Shaping a nanobody against UPF0235 protein C7378_2053

The target was the UPF0235 protein C7378_2053 from Terriglobia, or possibly one domain of it.

Target sequence: MSRFKSAENSAELRARLVREGSLILEIKVIPRAPVSGVAERMANGALKIKVAAPPEKGKANDEVCAVLAEYLDVPKRNVEVMLGHTSHQKRVRVVI

Starting nanobody: QVQLVESGGGLVQAGGSLRLSCAASGYTSRISGAGWFRQAPGKEREGVAAMNVASGFALYADSVKGRFTISRDKGKNTVYLQMDSLKPEDTATYYCAALDRRRPGWKNGHWGQGTQVTVSS

The two are predicted to dock like this:
Amino acid sequence: MSRFKSAENSAELRARLVREGSLILEIKVIPRAPVSGVAERMANGALKIKVAAPPEKGKANDEVCAVLAEYLDVPKRNVEVMLGHTSHQKRVRVVI
Amino acid sequence: QVQLVESGGGLVQAGGSLRLSCAASGYTSRISGAGWFRQAPGKEREGVAAMNVASGFALYADSVKGRFTISRDKGKNTVYLQMDSLKPEDTATYYCAALDRRRPGWKNGHWGQGTQVTVSS
Repeated sequence: MSRFKSAENSAELRARLVREGSLILEIKVIPRAPVSGVAERMANGALKIKVAAPPEKGKANDEVCAVLAEYLDVPKRNVEVMLGHTSHQKRVRVVI
Repeated sequence: QVQLVESGGGLVQAGGSLRLSCAASGYTSRISGAGWFRQAPGKEREGVAAMNVASGFALYADSVKGRFTISRDKGKNTVYLQMDSLKPEDTATYYCAALDRRRPGWKNGHWGQGTQVTVSS
């Protein structure tokens, strides 16, 4: 169940990236998780991302970008935090 | 300004191949990405392939994955779409588009006027 839902979400976001040339994603960070990864889409449309790194400073932001890059199969440099650098709620841009 | 000109369209039998070209001119240093779109009569325009022009990273629509390849000649400011194993449903007007480095998204980018691809049975 969860693998199927994750695969569909990733494919949908990749299709939007092709269609629009960029994505804006609302992210809720779950800090201090045992394993980093994309968890689920929340009811408000935000994407919940677990990070093993501490929640503050650039380490969490770098890990969010790395997790999203792997999830979407895009280069990490194509993923950038736009807003919420010090917040658990972030706005992230993905470009082609 | 940036101008894009497509070429390479034509009539081809199913199973055949075509290579589309998109030559860019003008202030091309502002281009960060390139893409191909297509529109058949009575249908909405759809994205086919896109790439980052610096890294070469590419993405494809599911309907063309494995059959189409986007590529770039850095020296000629030209982007290509190699189309193999063509099917009648690939018949459409194909447009190239370029992403502007400063304003992401195809709507803020540059577009060609299109080239017709017709795939017969």

Numbering runs sequentially along each chain, without an antibody scheme. Every structure and binding verdict here comes from computation, not experiment.

The starting design sat on the target through CDR2 and CDR3. In CDR2, Ala50 and Asn52 met the target's terminal Ile96, Phe57 covered its Asp73–Pro75 loop, and Leu59 rested on its helical Leu17 and Val18. In CDR3, Leu99 and Trp106 gathered around target Gly21. Each trial altered the template, meaning the best design so far, and was compared with it.

Trial 1. CDR2 received glycine in place of both Asn52 and Ser55, isoleucine in place of Phe57 and asparagine in place of Leu59. Asn52 had hydrogen-bonded to the backbone of target Ile96, Ser55 had grazed Arg77, and the other two had supplied hydrophobic packing. Predicted binding was greatly reduced, and no reliable pose emerged. Stripping several CDR2 contacts at once probably left too little to anchor the loop.

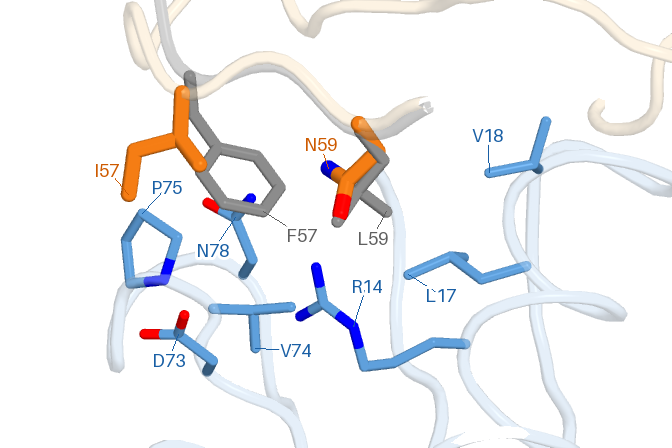
Asn59 and Ile57, overlaid on the earlier pose near target Leu17, Val18 and Asp73–Pro75, with old side chains gray, new ones orange and target residues blue. Each close-up shows one of several predicted models, with close polar atoms joined by dashes; only those that persist from model to model count as bonds in the text.

Trial 2. Tryptophan went in place of Phe57, aspartate in place of Leu99 and isoleucine in place of Pro104. The originals had respectively covered target Asp73–Pro75, packed against Gly21, and brushed Ser22, Arg93 and Val95. The variant ranked about level, and the template stayed. Trp57 lay on target Val74, Pro75 and Ile96, Ile104 reached Val95, and Asp99 had no lasting partner. Gains and losses may have cancelled.

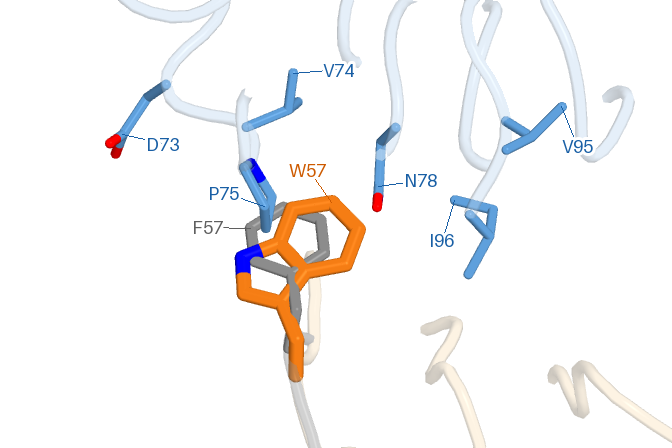
Tryptophan in place of Phe57, beside target Asp73–Pro75 and Ile96.

Trial 3. CDR3 took isoleucine in place of Leu99, arginine in place of Gly105, glutamine in place of Lys107 and tryptophan in place of Asn108. Leu99 had packed against target Gly21 and Gly105 had skimmed Glu20–Ser22, while the other two lacked steady partners. This design was superior by the score and became the template. Trp108 hydrogen-bonded to the backbone of target Val18 and Arg19 and packed against Glu20, Gly21 and Ile96. Trp106 shifted from Val18 and Glu20 toward Ser22, Arg93 and Val95. Ile99 kept the Gly21 contact, while Arg105 and Gln107 added little directly. The new indole, a broad ring with a hydrogen-bond donor, plausibly helped, though it was not tested alone.

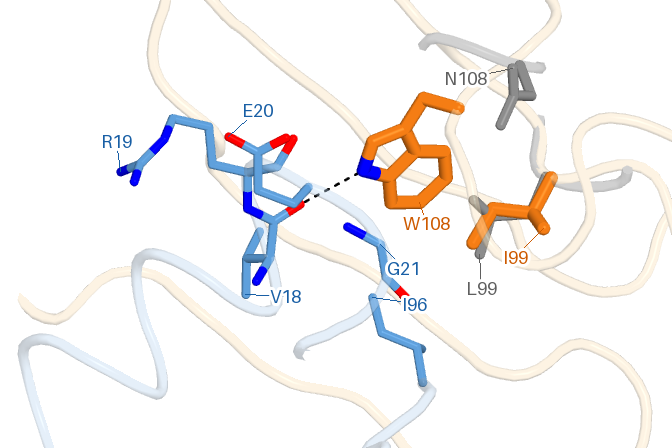
Trp108 and Ile99 by target Val18–Gly21 and Ile96, with the old binder overlaid on the new pose.

Trial 4. The substitutions were arginine in place of Asn52, aspartate in place of Ser55, glutamine in place of Leu59 and leucine in place of Ile99. These positions had met target Ile96, Arg77 (faintly), Leu17 and Val18, and Gly21, respectively. The result ranked far worse, without a trustworthy pose. Leu99 had served in the starting design, so suspicion fell on CDR2, where a compact amide was lost and a hydrophobic contact turned polar.

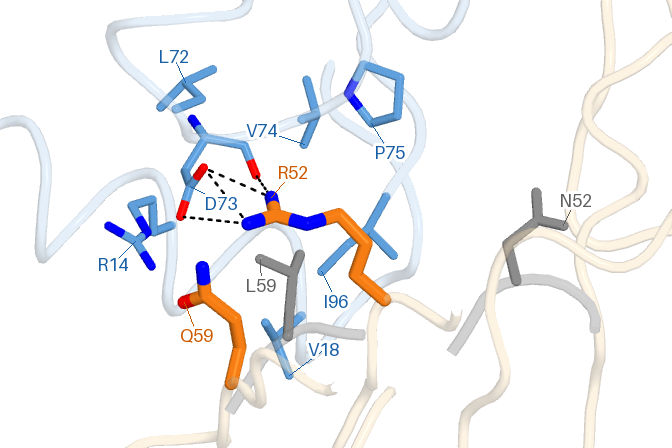
Gln59 and Arg52, with target Arg14, Val18, Leu72–Pro75 and Ile96.

Trial 5. Phenylalanine went in place of Met51, which had only grazed target Ile96, and threonine in place of both Phe57 and Ile99, which had lain on Asp73–Pro75 and Gly21. Predicted binding fell sharply, and the model could not place the binder convincingly. Threonine was perhaps too small to replace the ring over target Pro75, although bulk at 51 might also have distorted CDR2.

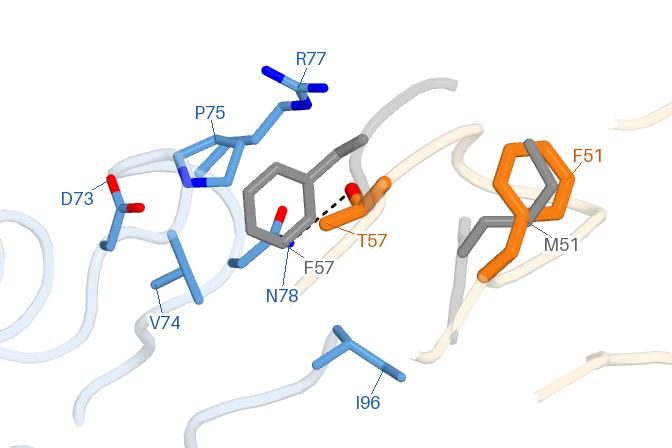
Thr57 and Phe51, near target Asp73–Pro75 and Ile96.

Trial 6. This variant had isoleucine in place of Leu59, lysine in place of Ile99 and phenylalanine in place of Trp106. Leu59 had touched target Leu17 and Val18, Ile99 had touched Gly21, and Trp106 had engaged Ser22, Arg93 and Val95. It was inferior by the score. Ile59 added target Arg14, and binder Asp62 and Lys65 formed salt bridges with target Arg14 and Asp73. However, Lys99 and Phe106 hardly reached the target, and binder Ala50 left Ile96. The lost packing apparently outweighed the charge pairs.

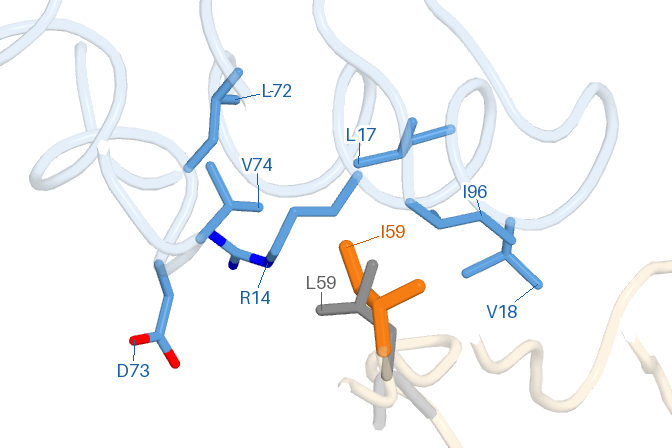
Isoleucine in place of Leu59, beside target Arg14, Leu17 and Val18.

Trial 7. Isoleucine in place of Leu59 returned, with aspartate in place of Arg103 and leucine in place of Trp106. Leu59 had rested on target Leu17 and Val18, Arg103 had no steady partner, and Trp106 had spanned Ser22, Arg93 and Val95. Predicted binding improved, and all three substitutions entered the template. Ile59 packed against target Arg14 and Val18, Leu106 against Val95, and Asp103 stayed clear. Binder Arg105 now made a backbone hydrogen bond to target Ser22, and Gln107 packed against Glu20. The smaller residue at 106 may have let its neighbours settle closer.

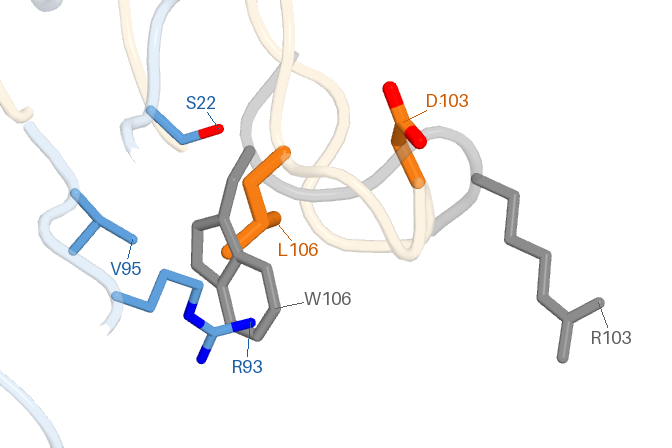
Leu106 and Asp103, with target Ser22, Arg93 and Val95.

Trial 8. Glycine went in place of Ser55, proline in place of Ile99, and phenylalanine in place of both Leu106 and Trp108. The originals had respectively brushed target Arg77 and contacted Gly21, Val95, and Val18–Gly21 with Ile96. The design was far inferior by the score and had no dependable pose. Phenylalanine lacks the indole's hydrogen-bond donor, and proline may have bent the base of CDR3.

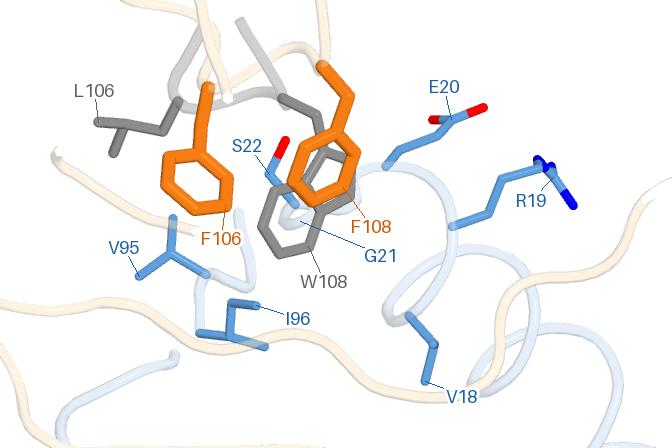
Phe108 and Phe106, near target Val18–Ser22, Val95 and Ile96.

Trial 9. The binder received valine in place of Ile59, threonine in place of Pro104 and phenylalanine in place of Arg105. Ile59 had packed against target Arg14 and Val18, Pro104 had skimmed Arg93, and Arg105 had bonded to Ser22. Predicted binding was much reduced. Yet Val59 and Phe105 kept those contacts, while Thr104 lost a faint one and binder Gln107 left target Glu20. Such modest changes did not explain so large a drop.

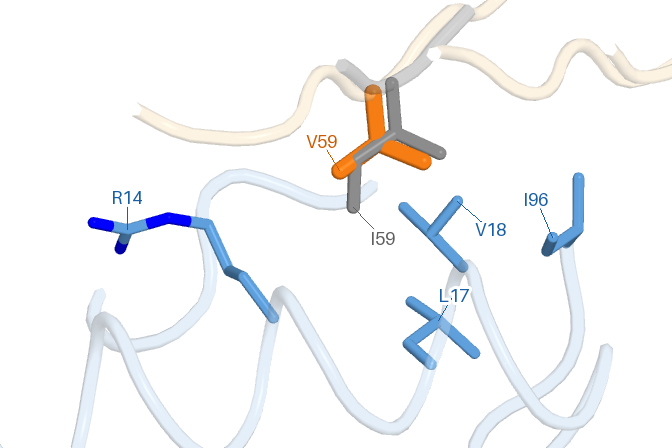
Valine in place of Ile59, by target Arg14, Leu17 and Val18.

Trial 10. CDR2 took leucine in place of Met51, aspartate in place of Asn52 and tyrosine in place of Phe57. Met51 had grazed target Ile96, Asn52 had bonded to its backbone, and Phe57 had covered Val74 and Pro75. The variant ranked far worse. Asp52 gained a salt bridge to target Arg77 and a hydrogen bond to Asn78, and Tyr57 bonded to the Asp73 backbone, but the Ile96 hydrogen bond and binder Gln107's packing disappeared. Aspartate lacks asparagine's side-chain donor, and the new polar contacts may not have repaid the cost of shedding water.

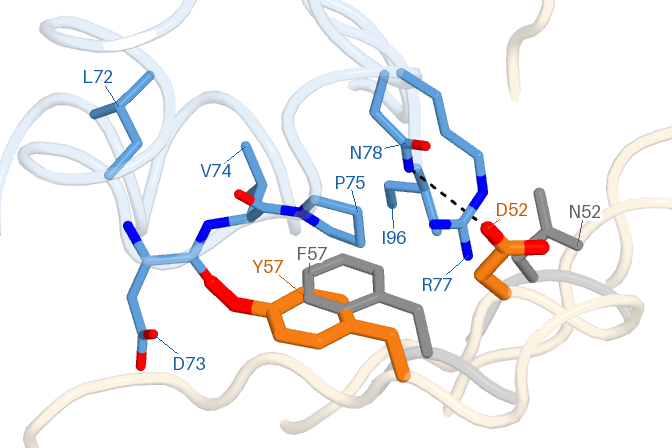
Tyr57 and Asp52, among target Asp73–Pro75, Arg77, Asn78 and Ile96.

Trial 11. Methionine went in place of Asn52, tyrosine in place of Ile99, and alanine in place of both Arg105 and Leu106. Their target partners had been Ile96, Gly21, Ser22 and Val95, in that order. Predicted binding dropped steeply, leaving no credible pose. Methionine could not reproduce the amide's hydrogen bonding, and alanine offered Val95 little surface, so both loops probably suffered.

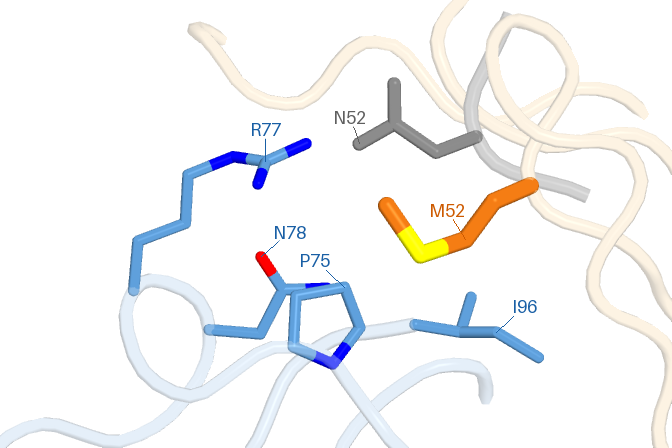
Methionine in place of Asn52, near target Pro75, Arg77, Asn78 and Ile96.

Trial 12. This variant carried leucine in place of Ala50, aspartate in place of both Asn52 and Ser55, and tyrosine in place of Leu106. The first two had held target Ile96, Ser55 had brushed Arg77, and Leu106 had touched Val95. It was markedly inferior by the score. The binder adopted another pose, with Leu50 on target Val35, both aspartates paired with target Lys50, and Tyr106 bonded to Arg32. Added bulk and charge may have spoiled the original fit around Ile96.

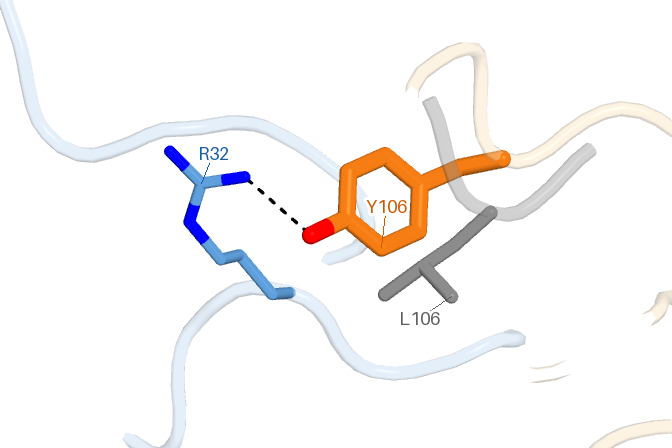
Tyrosine in place of Leu106 beside target Arg32, with the old binder overlaid on the new pose.

Trial 13. CDR3 received lysine in place of Arg105, phenylalanine in place of Leu106 and serine in place of Trp108. The originals had contacted target Ser22, Val95, and Val18–Gly21 with Ile96, respectively. The design ranked worse. Ser108 found no steady partner and Lys105 only light contact, while Phe106 moved onto target Glu20 and Gly21 and binder Pro104 took over Ser22 and Val95. This rearrangement seemed to compensate only partly for the missing indole.

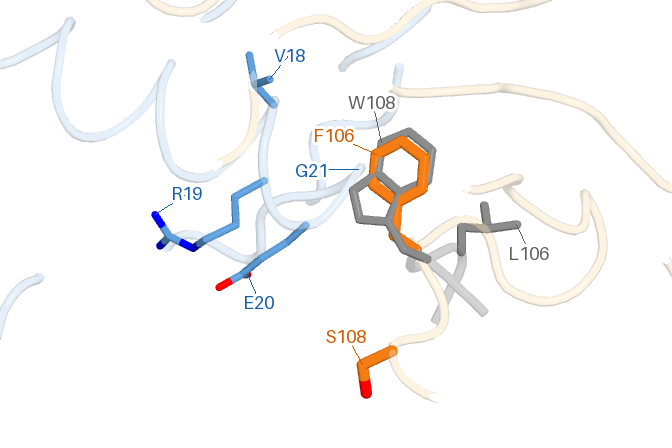
Phe106 and Ser108 by target Val18–Gly21, with the old binder overlaid on the new pose.

Trial 14. Proline went in place of Ile59, alanine in place of Ile99 and leucine in place of Pro104. These had met target Arg14 and Val18, Gly21, and, faintly, Arg93. Predicted binding was greatly reduced. Pro59 touched target Val18 and Ile96, Leu104 packed against Arg93 and Val95, and the salt bridges of trial 6 returned. However, Ala99 lost contact, as did binder Phe37, Ala50 and Arg105. Proline may have disturbed the strand beside CDR2 and shifted the binder.

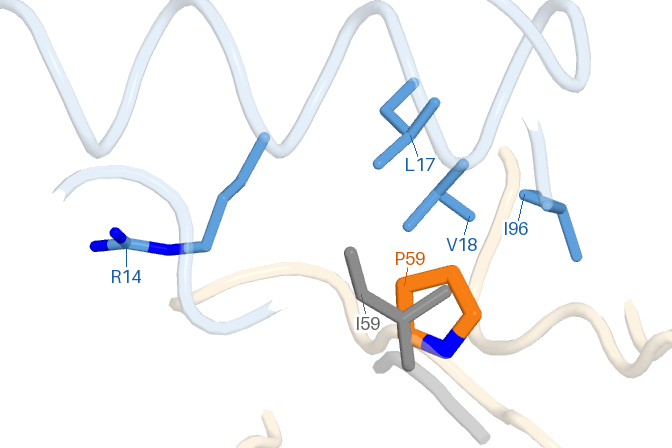
Proline in place of Ile59, with target Arg14, Leu17, Val18 and Ile96.

Trial 15. The substitutions were leucine in place of Ile59, isoleucine in place of Arg105 and tyrosine in place of Trp108. Ile59 had touched target Arg14 and Val18, Arg105 had bonded to Ser22, and Trp108 had spanned Val18–Gly21 and Ile96. The result was inferior by the score. Leu59 returned to target Leu17 and Val18, and Ile105 kept the backbone bond. Tyr108 bonded to Val18 but missed the Arg19 hydrogen bond and Ile96 packing, suggesting an incomplete substitute for tryptophan.

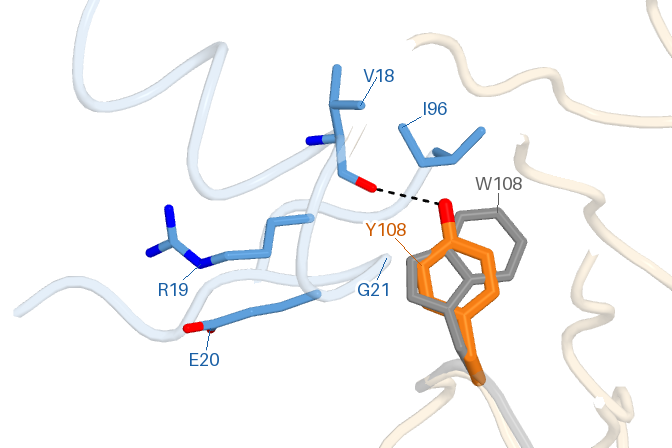
Tyrosine in place of Trp108, against target Val18–Gly21 and Ile96.

Trial 16. Tyrosine went in place of Phe57, valine in place of Ile59 and phenylalanine in place of Leu106. The originals had packed against target Val74 and Pro75, Arg14 and Val18, and Val95, respectively. The variant ranked far worse. Tyr57 again bonded to target Asp73, Phe106 added Arg93, and binder Asp62 paired with Arg14. Val59 kept only Val18, and binder Gln107 left Glu20. Thinner packing may have mattered, but the contacts did not clearly account for the size of the loss.

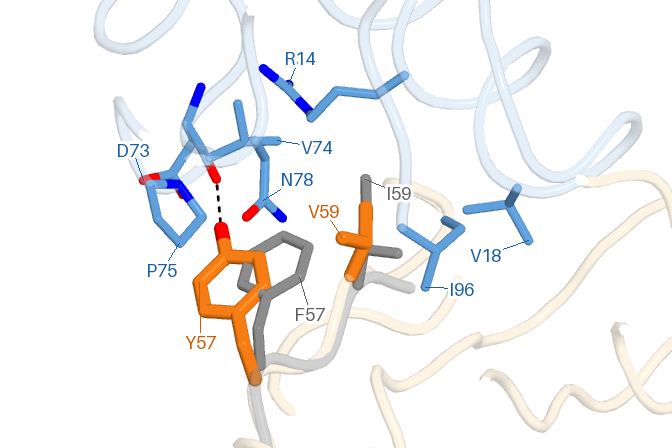
Tyr57 and Val59, near target Arg14, Val18 and Asp73–Pro75.

The best design was that of trial 7. It ranked far better than the start, with a moderately confident predicted interface, and carried Ile59, Ile99, Asp103, Arg105, Leu106, Gln107 and Trp108.

Final sequence: QVQLVESGGGLVQAGGSLRLSCAASGYTSRISGAGWFRQAPGKEREGVAAMNVASGFAIYADSVKGRFTISRDKGKNTVYLQMDSLKPEDTATYYCAAIDRRDPRLQWGHWGQGTQVTVSS

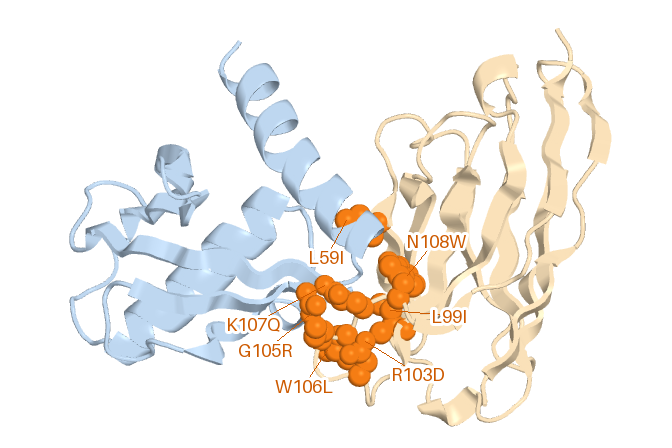
The final complex, with the target pale blue, the binder pale orange and side chains differing from the start as orange spheres.

Because substitutions always came in groups, preferences at single positions remain inferences. In CDR2, the predictions favor small Ala50 and hydrogen-bonding Asn52 against target Ile96, a nonpolar aromatic ring at 57 over Val74 and Pro75, and isoleucine or leucine at 59 against Val18. In CDR3, they favor tryptophan at 108 across target Val18–Gly21 and Ile96, with branched hydrophobic residues at 99 and 106 against Gly21 and Val95. The backbone at binder position 105 and Gln107 complete the fit at target Ser22 and Glu20, while framework Phe37 rests on Arg19.

The predictions argue against replacing binder Asn52 or Trp108, against small, polar or proline residues at 59, and against tyrosine at 57 or phenylalanine at 106. They also discourage trading close packing and bonds to the target's backbone for salt bridges, which repeatedly appeared in designs that ranked worse.